# Fitting a minibinder to dihydroneopterin aldolase

An exposed strand edge needs backbone hydrogen-bond partners, while a helical surface that mixes charged and hydrophobic groups needs side chains of matching shape and polarity. This site on Paraburkholderia dihydroneopterin aldolase posed both problems to a 94-residue minibinder. All structures and binding effects here were computed, not measured.

Target: MDRFNPGSSPVHFTVVLPSSARPARDPDERRRGGAALDIVYIEGFTAQTVIGIDHDELHEPQPVQMDLAIGVPSLRACKTDQIGDTINYAAVRAELHTLLETHKVQLLEALAERIAQWLIDRFGAHWVRVKLCKPAKFDDVAAVGVIIERHCEPIG

Starting binder: GETWRYRAGEHRMRIVRRDYGELVVVRVDVLDRDGDLLARASLPLPRGRKARRWMERVVREAYNLIKNNMPELSQSMLDRIWEILMEIVDELAQ

The binder's fourth strand paired with target His12, Thr14 and Val16, and its first helix covered nearby side chains. Its second and third strands faced the target's helices. Each replacement was made on the best design so far.

## Trial 1: E61M

With E61M introduced, predicted binding held steady. Glu61, in the binder's first helix, had hydrogen-bonded to target Ser9 and touched Val11, whereas methionine lay against target Pro10. The new nonpolar contact may have offset the lost ones. Glu61 was retained.

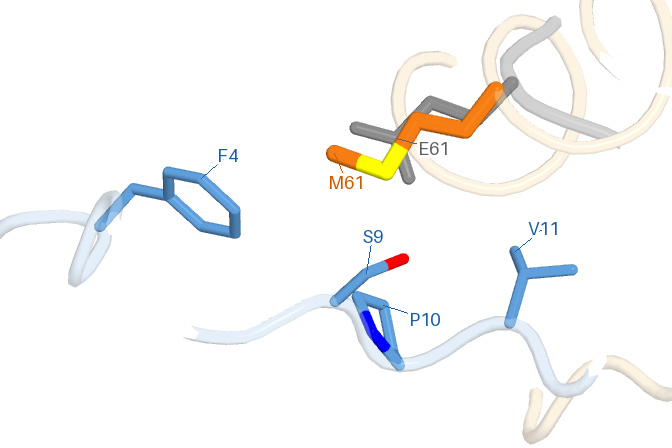
E61M beside target Ser9, Pro10 and Val11, with the old side chain gray, the new one orange and target residues blue. Throughout, dashed lines are the polar contacts of just the one model drawn; only those that persist from model to model count as bonds in the text.

## Trial 2: W54M

In the model, W54M rendered the binder about as sticky as before. Trp54, on the same helix, had rested against target Phe4 and Pro10, and methionine found no lasting partner. The ring's contacts therefore seemed to contribute little. The starting design stayed in place.

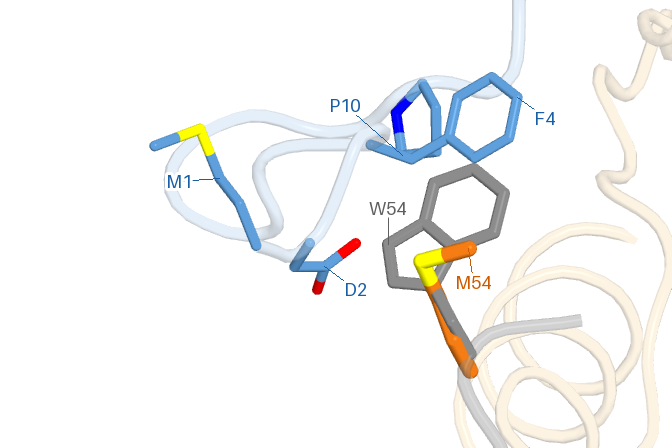
W54M with target Met1, Asp2, Phe4 and Pro10.

## Trial 3: E22D

Per the model, E22D probably boosted affinity. Either acid in this binder loop touched target Thr102 and made a backbone hydrogen bond to it. Elsewhere, binder Tyr20 lost its hydrogen bond to the backbone of target Trp118. Aspartate carries the same charge on a shorter, less flexible side chain, which may have suited the loop, but the contacts did not explain the gain. E22D was carried forward.

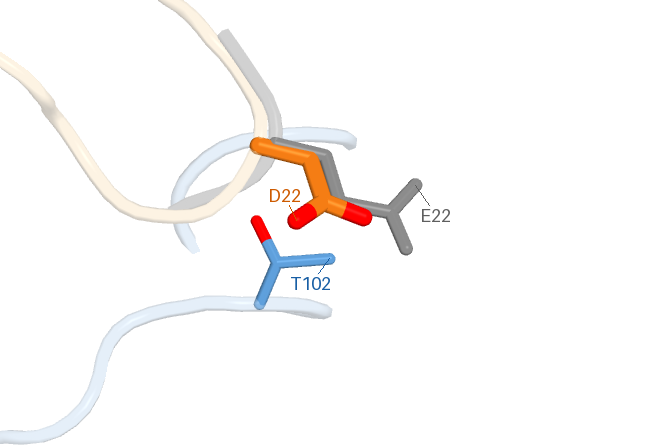
E22D next to target Thr102.

## Trial 4: A41P

The predicted call on A41P was sharply reduced binding. Ala41, in the binder's fourth strand, had only grazed target Val11, His12 and Phe13. Proline settled against Phe13, but binder Asp19 and Asp22 lost backbone hydrogen bonds to target Arg114 and Thr102, although other hydrogen bonds formed. Proline lacks an amide hydrogen and restricts the backbone, so it may have distorted the pairing strand and shifted the binder. Alanine stayed.

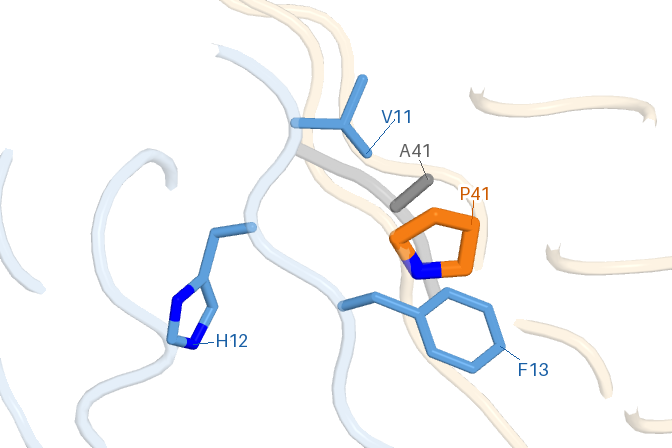
A41P alongside target Val11, His12 and Phe13.

## Trial 5: A62I

Note on A62I: computed binding went down. Both residues at this binder helix position touched target Val11. With isoleucine, binder Leu65 lost contact with that valine, while binder Pro44 reached target Phe4. The branched side chain may have crowded a spot where alanine let the helix sit close. The replacement was dropped.

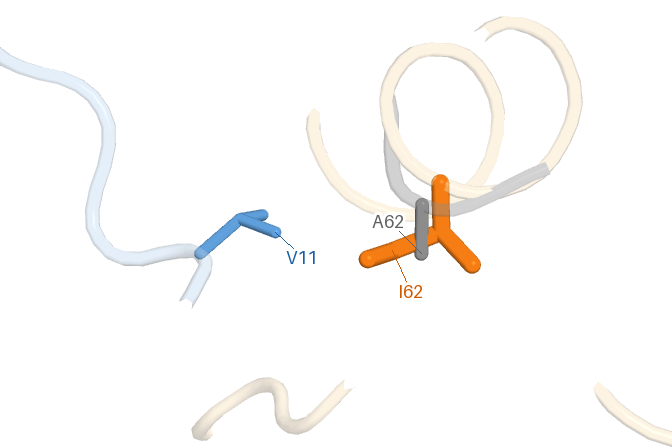
A62I facing target Val11.

## Trial 6: P46V

Introducing P46V gave tighter predicted binding. Binder Pro46, in the fourth strand, had touched target Phe4 at the start but had no stable contact by this stage, and neither did valine. Binder Pro44 and Glu61 gained contacts with target Glu95 and Ser9, respectively, while losses included the salt bridge from binder Arg27 to target Asp121. Valine favors strand geometry, so the benefit was plausibly indirect. The best design so far became E22D/P46V.

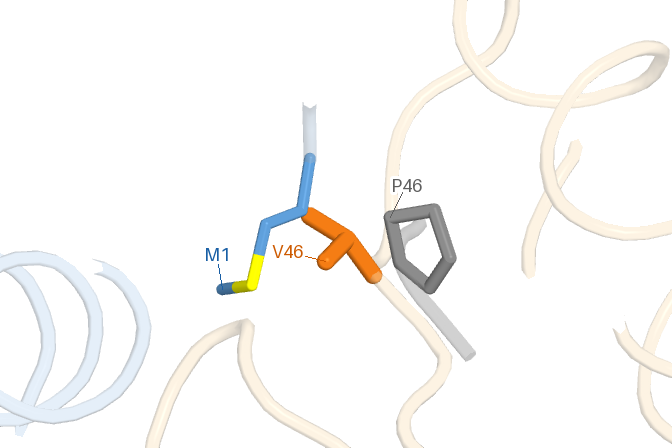
P46V with target Met1.

## Trial 7: Y20K

Y20K left the modelled binder far less sticky toward the target. Tyr20, on the binder's second strand, had nestled among target Leu99, Arg114, Gln117 and Trp118, hydrogen-bonding to Asp121 and to the backbones of Gln117 and Trp118. The lysine variant could not be placed reliably, so its contacts were unknown. A flexible cation presumably could not stand in for a broad ring tipped with a hydroxyl. Tyrosine was kept.

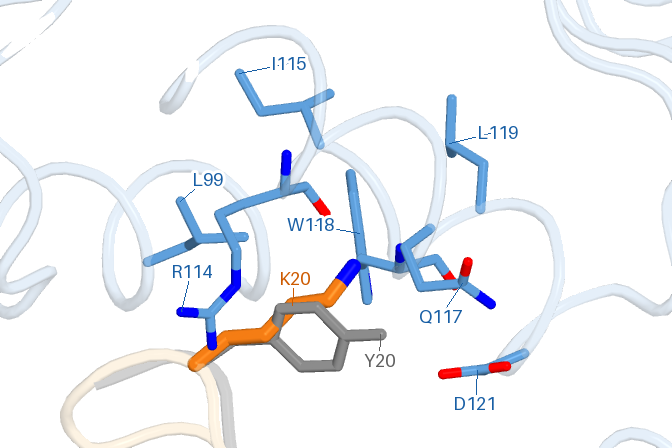
Y20K laid onto the earlier design's pose, among target Leu99, Arg114, Gln117, Trp118 and Asp121.

## Trial 8: R18E

According to the model, R18E probably did little to affinity. Binder Arg18, also on the second strand, had touched target Gln117 and formed a salt bridge with Asp121. Glutamate paired with target Arg114 instead. With both charges within reach, one ion pair apparently substituted for another. Arg18 remained.

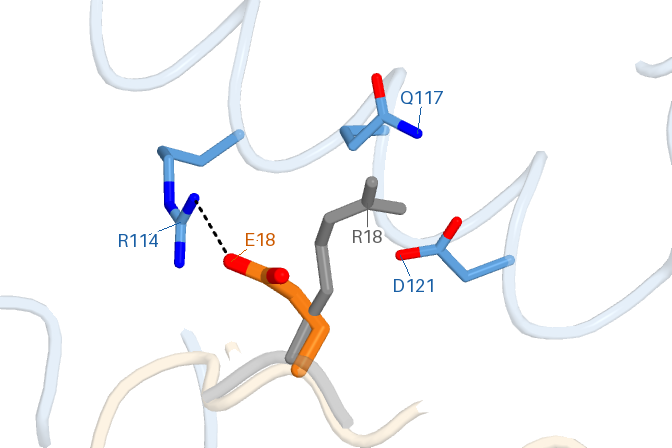
R18E near target Arg114, Gln117 and Asp121.

## Trial 9: D22E

For D22E, the prediction was reduced binding. Restoring glutamate to the binder loop preserved both the contact and the backbone hydrogen bond with target Thr102. The contacts again offered no explanation, but the preference for aspartate held with binder Val46 present. Asp22 stayed.

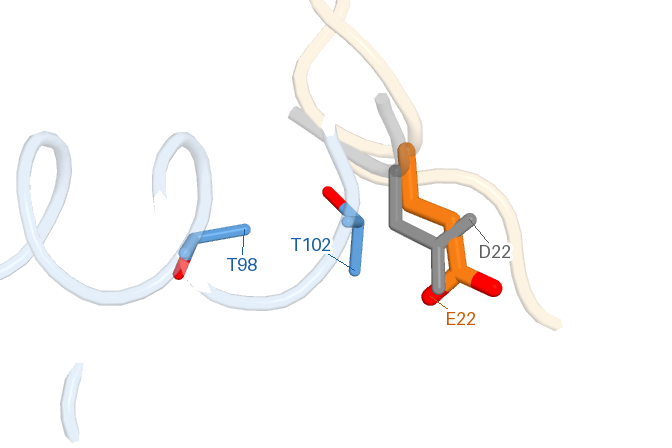
D22E beside target Thr98 and Thr102.

## Trial 10: L37Y

Note on L37Y: predicted binding stayed put. Leu37, in a binder loop, had leaned on target Val16, and tyrosine reached both Val16 and Ile155. The larger ring brought no clear benefit, perhaps because leucine already supplied enough nonpolar cover. It was not adopted.

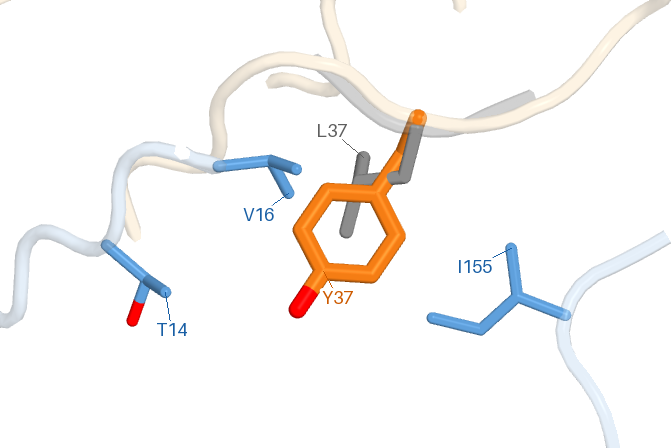
L37Y with target Thr14, Val16 and Ile155.

## Trial 11: L65R

Once L65R was introduced, computed binding tightened. Leu65, in the binder's first helix, had covered target Val11 and Phe13. Arginine kept the Phe13 contact and added a salt bridge to target Asp85. Its hydrocarbon stem and charged tip likely suited a spot where an aromatic ring lay near an acid. Binder Ser42 also gained a backbone hydrogen bond to target Arg122, while binder Asn69 lost contact with target Val15. L65R joined the best design so far.

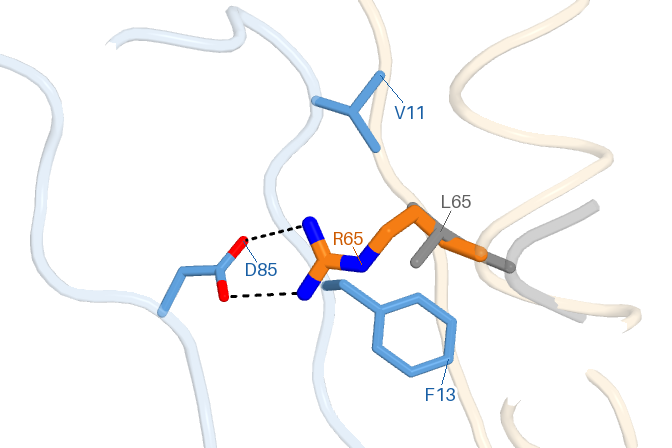
L65R among target Val11, Phe13 and Asp85.

## Trial 12: R27L

R27L made the binder no more or less sticky in the prediction. Arg27, on the binder's third strand, by now only brushed target Asp121, and leucine rested against that residue. The original salt bridge had already gone, so removing the charge presumably cost little. Arg27 was retained.

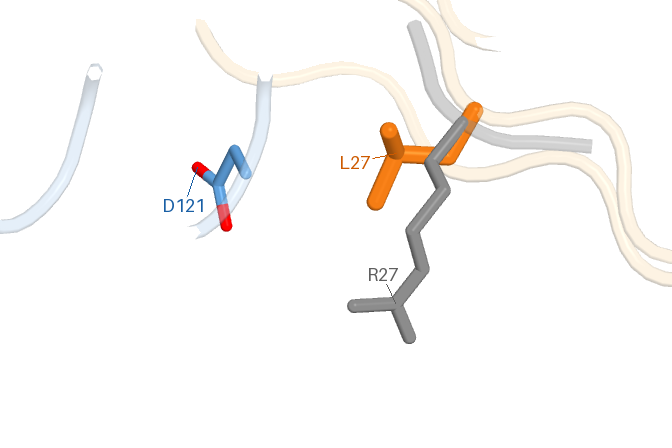
R27L opposite target Asp121.

## Trial 13: V25I

Per the model, V25I probably lowered affinity, and by a large margin. Val25, on the binder's third strand, had sat against target Asp121 and Arg122, and isoleucine also reached Trp118. Binder Asp19 lost its backbone hydrogen bond to target Arg114, binder Asp22 changed its bonding to target Thr102, and binder Leu23 traded target Glu95 for Leu99. The extra carbon may have pushed the sheet out of its close fit on the target's helices. Valine stayed.

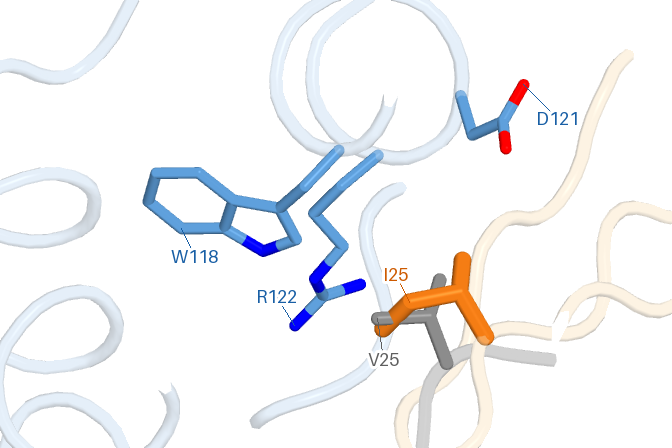
V25I against target Trp118, Asp121 and Arg122.

## Trial 14: D36S

The predicted call on D36S was essentially unchanged binding. Asp36, in a binder loop, had scarcely reached target Gly156, and serine made no persistent contact, consistent with a peripheral position. Asp36 was kept.

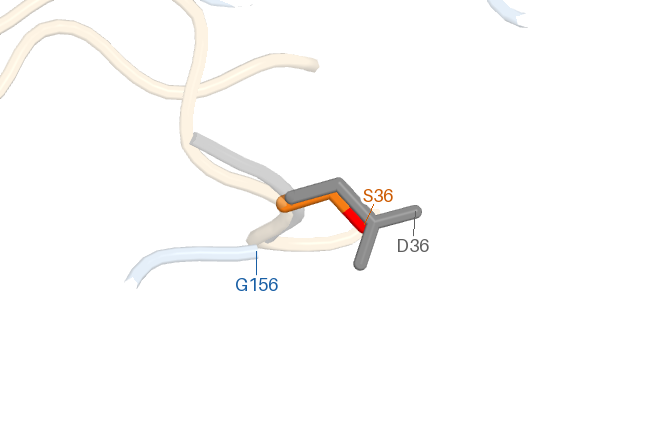
D36S near target Gly156.

## Trial 15: L23F

Note on L23F: modelled binding fell steeply. Leu23, on the binder's third strand, had fitted against target Glu95, Thr98 and Trp118. Phenylalanine exchanged Glu95 for target Phe4. Despite some new contacts elsewhere, binder Tyr20 left target Leu99, and binder Asp19 and Asp22 lost their backbone hydrogen bonds to the target. The rigid ring may have wedged this region apart. The replacement was discarded.

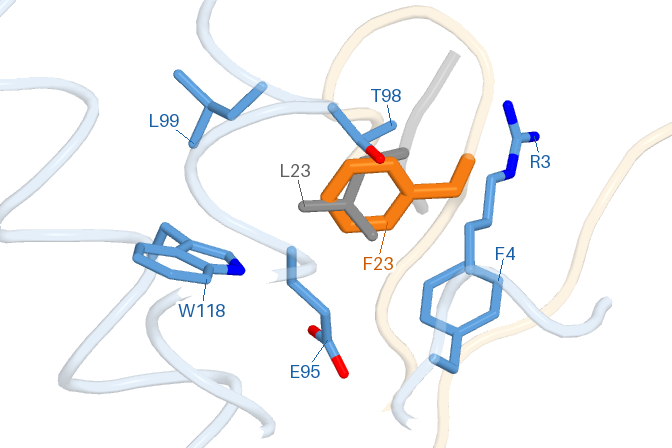
L23F among target Phe4, Glu95, Thr98, Leu99 and Trp118.

## Final design: E22D/P46V/L65R

The overall best design carried E22D/P46V/L65R and was predicted to bind far better than the start, with a confidently modelled interface.

Final binder: GETWRYRAGEHRMRIVRRDYGDLVVVRVDVLDRDGDLLARASLPLVRGRKARRWMERVVREAYNRIKNNMPELSQSMLDRIWEILMEIVDELAQ

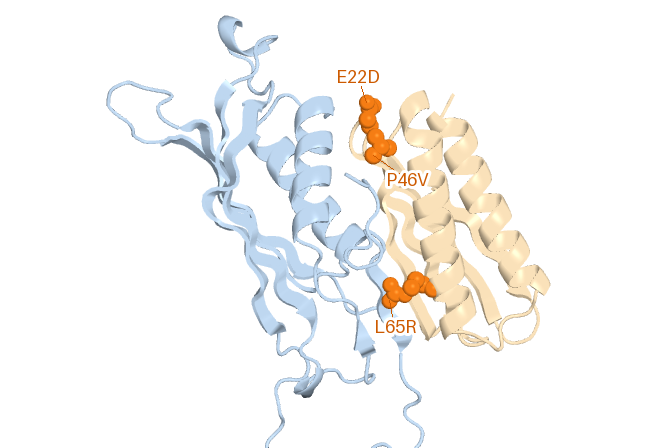
The final complex, with the target pale blue, the binder pale orange and the E22D/P46V/L65R side chains as orange spheres.

The predictions favored a binder whose Leu38, Arg40 and Ser42 paired through their backbones with the target strand, with alanine at 41 and valine at 46 preferred to proline. Against the target's helices, they favored binder Tyr20 for its ring and hydroxyl, the shorter acid at 22, and the aliphatic Leu23 and Val25. On the binder helix, they favored a small residue at 62 and an arginine at 65 spanning target Phe13 and Asp85.

Binder positions 18, 27, 36, 37, 54 and 61 each tolerated the one replacement tried. The changes to avoid, by these predictions, were lysine at 20, proline in the pairing strand and added bulk at 23, 25 or 62, where larger side chains came with the loss of neighboring contacts.